# Fitting a minibinder to a GYD domain protein

How do you hold on to a surface with so few handles? This site on a GYD domain-containing protein from Nitrobacteraceae is mostly helical and rich in alanine, with leucine, glycine and threonine mixed in and a few charges around it. Such small side chains give a partner little to wrap around, and any polar group buried against them has to give up its water.

The target sequence: MHFCLTGQYTPRALNAILENPKTDRQEAARKLIEAAGGKLISMFSVAADGPGVLVIFDVPDPGAAPAISGLTVTAGTLQNVKLTRLFTQDEIKQVRQNAAKLRSSYTPPGS

The starting design, a 66-residue minibinder: SAVEERIEELLRELRVGIRMFRKFKEDAKAGKLSEEEAREIGEAEPRFFEMLREKLERAFEELERQ

Every structure and binding effect described here is a computational prediction, not a measurement.

At the start, the binder's first helix lays Glu13, Val16, Met20, Phe21, Lys23 and Phe24 across the site, and its second adds Ala44, Arg47, Phe48 and Met51. Binder Arg19 and Glu37 form salt bridges with target Asp61 and Lys31, respectively. A script chooses the substitutions, always applying them to the running best.

## Trial 1: V16K/A44L/F48M

The V16K/A44L/F48M variant is assessed first, and its predicted binding is far weaker than that of the starting design. Binder Val16 had nestled among target Ala36, Asp61, Gly63, Ala64 and Ala67, while Ala44 met target Ala75 and Phe48 covered target Ala67 and Gly70. The variant cannot be placed reliably on the target. Burying a long, charged lysine in valine's spot is a plausible cause, though the other two substitutions also reshape the interface. The starting design stays.

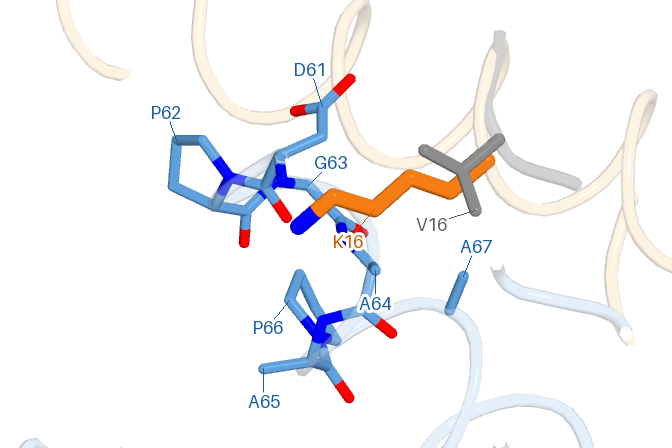
V16K laid onto the earlier design's pose near target Asp61, Gly63, Ala64 and Ala67, with the old side chain in gray, the new one in orange and target residues in blue. Throughout, dashed lines are the polar contacts of just the one model drawn; the discussion ignores those that don't recur across predictions.

## Trial 2: D27L

Here D27L raises predicted binding by a wide margin and becomes the running best. Neither aspartate nor leucine at this position makes steady contact with the target, and the bridge from binder Arg19 to target Asp61 actually disappears, so the contacts do not explain the gain. Leucine favors helices more than aspartate does, and it may steady the binder's first helix.

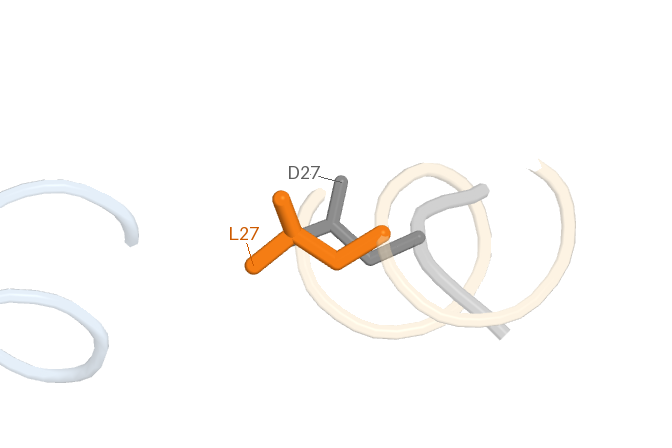
D27L on the binder, with no target residue close enough to draw.

## Trial 3: L33V

The L33V variant's modelled grip on the target is looser than before, so Leu33 stays. Both side chains only graze target Lys31 from the binder's loop. Elsewhere, binder Glu43 gains a salt bridge to target Arg12, but binder Arg47 also comes close to that arginine. Repulsion between the two positive charges may contribute, as may a poorer fit of the shorter valine within the binder.

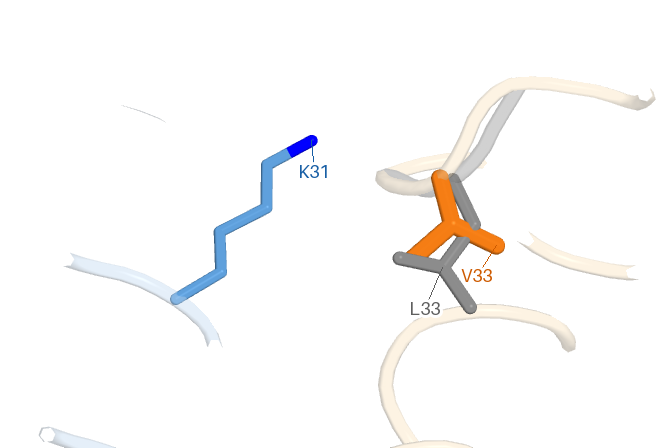
L33V beside target Lys31.

## Trial 4: E45K

Carrying E45K, the binder forms a predicted interaction that roughly matches that of the running best. Position 45, on the second helix, has no lasting target contact with either charge, which probably explains the tolerance. Binder Arg19 picks up a hydrogen bond to the backbone of target Ala36, to no evident benefit. The substitution is not kept.

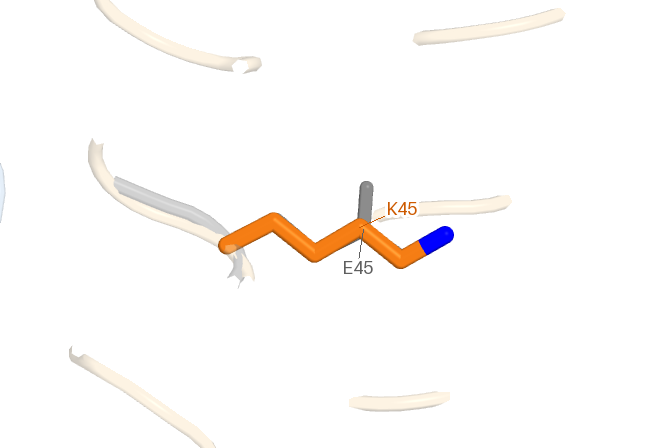
E45K on the binder, with no target residue within drawing range.

## Trial 5: L11E

Taken alone, L11E is expected to bind about as tightly as the running best. Swapping a greasy side chain for an acid is a big chemical change, but this position on the first helix does not engage the target in either form. The running best still carries only D27L.

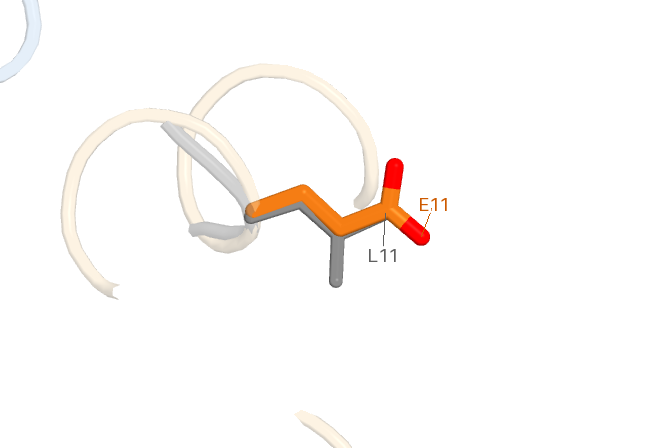
L11E on the binder, with no target residue near enough to show.

## Trial 6: E13L/K23R/F48D

Next comes E13L/K23R/F48D, whose computed binding is far weaker than that of the running best. Binder Glu13 had rested against target Pro66 and Ala67, Lys23 against target Ala35, and Phe48 against target Ala67 and Gly70. No convincing arrangement of the complex remains, and the set is dropped. F48D is a natural suspect, since it puts a charge where a ring covered nonpolar surface, but its effect is not isolated.

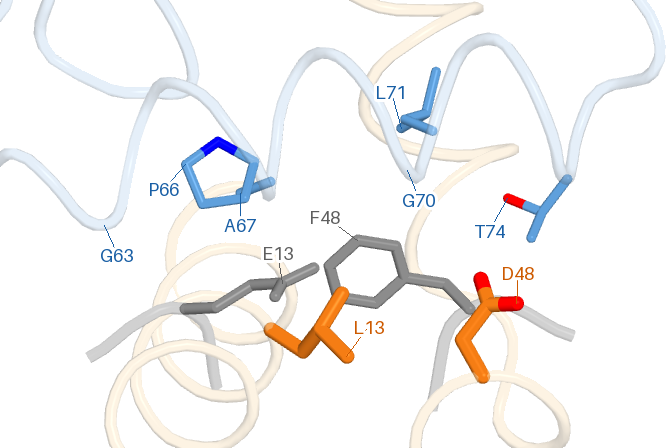
E13L and F48D laid onto the earlier design's pose near target Pro66, Ala67, Gly70 and Thr74.

## Trial 7: R12L/R19D/F24L

Here R12L/R19D/F24L keeps predicted binding steady and is not adopted. Before and after, binder position 12 only skims target Asp61, Pro62 and Gly63, and position 19 skims target Ala35. Binder Leu24 retains phenylalanine's contacts with target Leu32 and Ala35 but lets go of Lys31. Target Arg12 again gains both a bridge from binder Glu43 and an unfavorable neighbor in Arg47. Neither replaced arginine seems essential, although opposing effects could be cancelling.

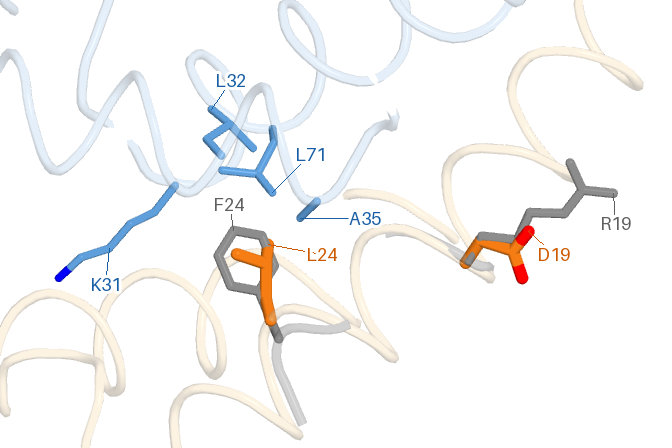
F24L and R19D near target Lys31, Leu32, Ala35 and Leu71.

## Trial 8: R12Y/V16A/F24W

The R12Y/V16A/F24W variant's predicted grip is much looser than before, and it is set aside. With no dependable model of the complex, only the old contacts can guide us. Alanine would underfill binder Val16's place near target Gly63, Ala64 and Ala67, while tryptophan might crowd target Lys31, Leu32 and Ala35. Tyrosine adds a ring at the margin near target Pro62. Any of these could contribute.

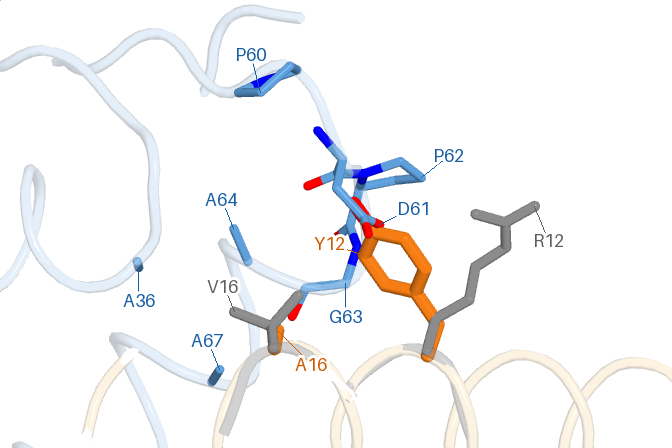
V16A and R12Y laid onto the earlier design's pose near target Ala36, Asp61, Pro62, Gly63, Ala64 and Ala67.

## Trial 9: E13D/L33M/E36F

Carrying E13D/L33M/E36F, the binder forms a far weaker predicted interaction than the running best, which stays. Binder Leu33 and Glu36 had only brushed target Lys31 and Asn20, respectively, whereas Glu13 lay against target Pro66 and Ala67. The variant's placement is now uncertain. Aspartate keeps glutamate's charge but has less hydrocarbon to offer that patch and suits helices less well, making it a possible but unproven cause.

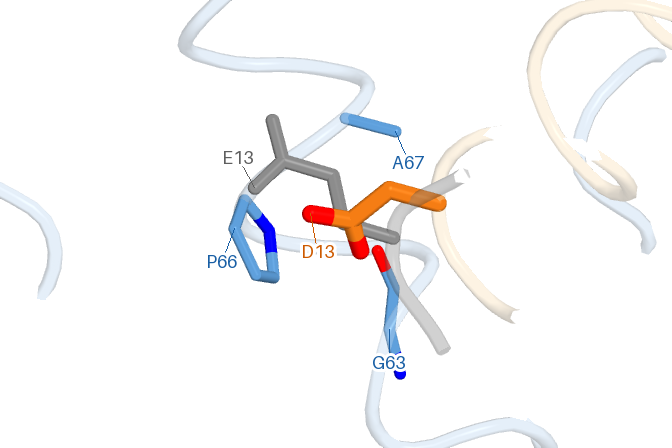
E13D beside target Gly63, Pro66 and Ala67.

## Trial 10: E5Q/L11E/F24L

Taken together, E5Q/L11E/F24L is predicted to bind more tightly than the running best, and all three substitutions are carried forward alongside D27L. Binder positions 5 and 11 remain clear of the target. Leu24 covers target Leu32 and Ala35 without the ring's contact to Lys31.

Binder Glu43 bridges to target Arg12, this time without the close approach of Arg47 seen in trials 3 and 7, which may help. No single substitution earns the credit: L11E was neutral alone, F24L was part of a neutral set, and E5Q has no separate test.

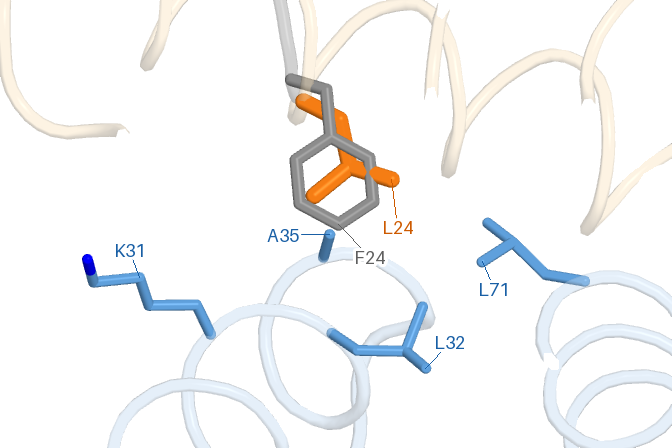
F24L beside target Lys31, Leu32, Ala35 and Leu71.

## Trial 11: E40Q

For the E40Q variant, computed binding is on par with that of the running best. Binder Glu40 lightly touches target Ala75 and Thr77, and the similarly sized glutamine does the same. The negative charge seems to matter little at this edge, and the running best keeps Glu40.

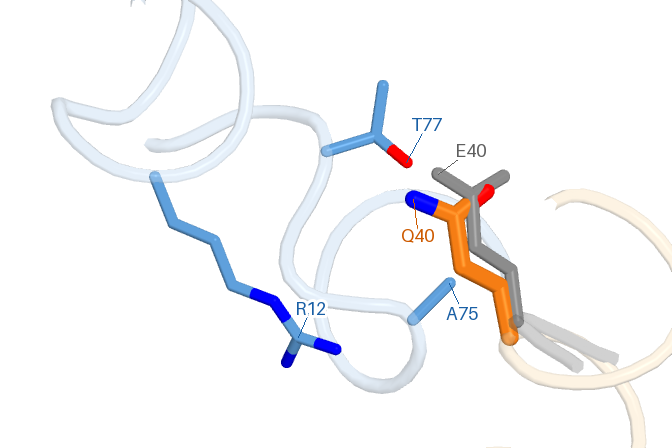
E40Q near target Arg12, Ala75 and Thr77.

## Trial 12: M20Q

Here M20Q lowers predicted binding sharply and is discarded. Binder Met20 sits at the heart of the site, reaching target Leu32, Ala35 and Ala36 on one side and Ala67 and Leu71 on the other. With glutamine, the binder finds no credible position on the target. The two side chains are similar in length, so polarity is the likely problem: an amide would shed water and find no hydrogen-bonding side chains in return. Because the substitution comes alone, the loss can be assigned to this position.

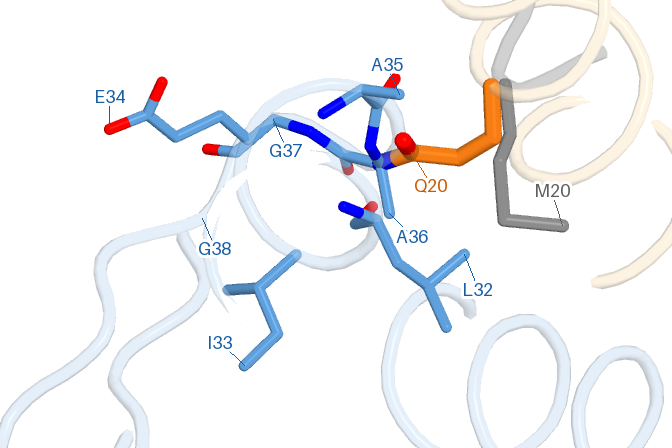
M20Q laid onto the earlier design's pose near target Leu32, Ala35 and Ala36.

## Trial 13: L24F/L33I/G42A

The L24F/L33I/G42A variant's modelled grip is looser than before, and the running best stands. Restoring binder Phe24 adds target Leu71 to the contacts with Leu32 and Ala35, and Ile33 leans more fully on target Lys31 than leucine did. Position 42 stays off the target. The extra contacts do not explain the decline. Like the valine of trial 3, isoleucine branches next to the backbone and may suit the loop poorly, but the other substitutions could also be responsible.

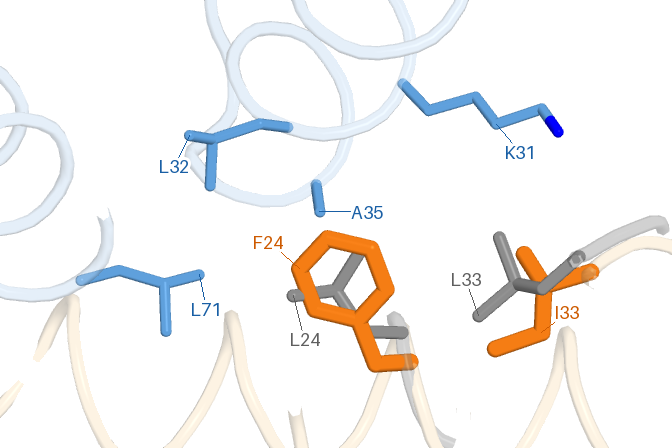
L24F and L33I near target Lys31, Leu32, Ala35 and Leu71.

## Trial 14: E36R/E43D/F48L

Carrying E36R/E43D/F48L, the binder is predicted to interact far more weakly than the running best, so none of these is kept. Binder Glu36 had no steady target partner, but Glu43 bridged to target Arg12 and Phe48 lay over target Ala67 and Gly70. The new complex is too uncertain to read. Aspartate may fall short of the arginine, and leucine may not replace a flat ring over the surface that glycine leaves open.

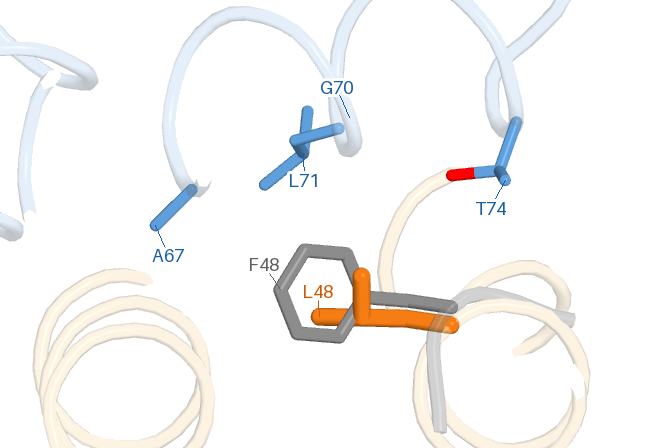
F48L laid onto the earlier design's pose near target Ala67, Gly70, Leu71 and Thr74.

## Trial 15: E13R/L33V/E37K

As a set, E13R/L33V/E37K is expected to bind much less tightly than the running best, and it is left behind. No trustworthy bound structure emerges. Binder Glu37 had paired with target Lys31, so lysine would turn attraction into repulsion. Arginine also changes the size and charge facing target Pro66 and Ala67, and L33V was already unfavorable alone.

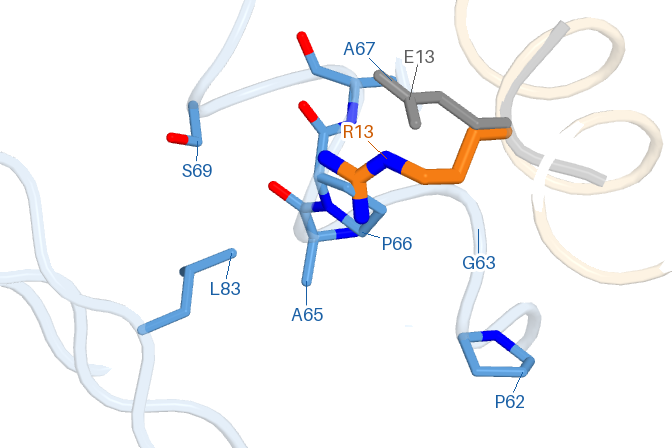
E13R laid onto the earlier design's pose near target Gly63, Pro66 and Ala67.

## Trial 16: R12E/E13R/G17A

With R12E/E13R/G17A, predicted binding is far weaker than that of the running best, which is retained. Again the binder has no well-defined place on the target. Glutamate at binder position 12 could repel nearby target Asp61, and Arg13 again displaces the glutamate beside target Pro66 and Ala67. Binder Gly17 only just met target Ala67, but even an added methyl group might hold the helices apart. These effects cannot be separated.

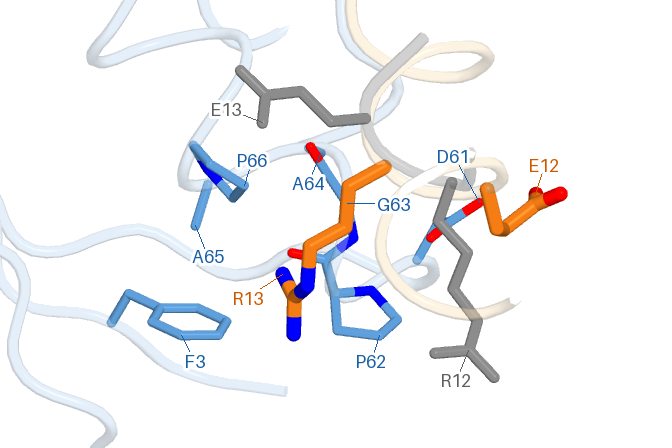
E13R and R12E laid onto the earlier design's pose near target Asp61, Pro62, Gly63 and Pro66.

## The final design

The best design overall comes from trial 10 and carries E5Q/L11E/F24L/D27L. Its predicted binding is far stronger than that of the start, and its interface is modelled with confidence.

Its sequence: SAVEQRIEELERELRVGIRMFRKLKELAKAGKLSEEEAREIGEAEPRFFEMLREKLERAFEELERQ

Of the four substitutions, only Leu24 lies against the target. In the final model, binder Arg19 bridges to target Asp61 as it did at the start, and binder Lys32 makes a backbone hydrogen bond with target Lys31.

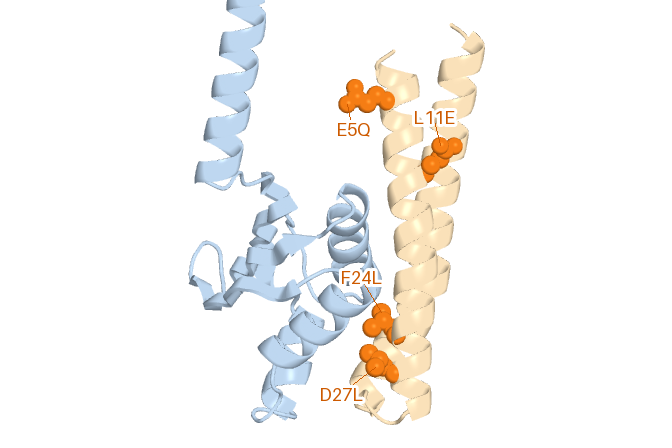
The whole final complex, with the target in pale blue, the binder in pale orange and side chains that differ from the start as orange spheres.

## What this target wants

The predictions favor a nonpolar center, with the clearest evidence for binder Met20 between target Leu32 and Leu71. Around it they favor compact Val16 by target Gly63 and Ala64, the Phe48 ring over target Ala67 and Gly70, and Glu13 along target Pro66 and Ala67. Every variant altering position 13, 16 or 48 fares much worse, though always with other substitutions present. Binder Phe21 against target Leu71, Leu24 against Leu32 and Ala35, and Ala44 against Thr74 and Ala75 extend the nonpolar contact.

At the rim, the favored design sets binder Glu37 and Glu43 opposite target Lys31 and Arg12, while binder Arg47 hydrogen-bonds to the backbone of target Thr74. Binder Arg19's bridge appears dispensable. Away from the main contacts, the predictions prefer leucine to aspartate at position 27 and to valine at position 33, perhaps for the sake of the binder's own shape.

They argue against a polar side chain at position 20 and, more tentatively, against buried charges, resized side chains at positions 13, 16 and 48, and positive residues facing the target's lysine and arginine.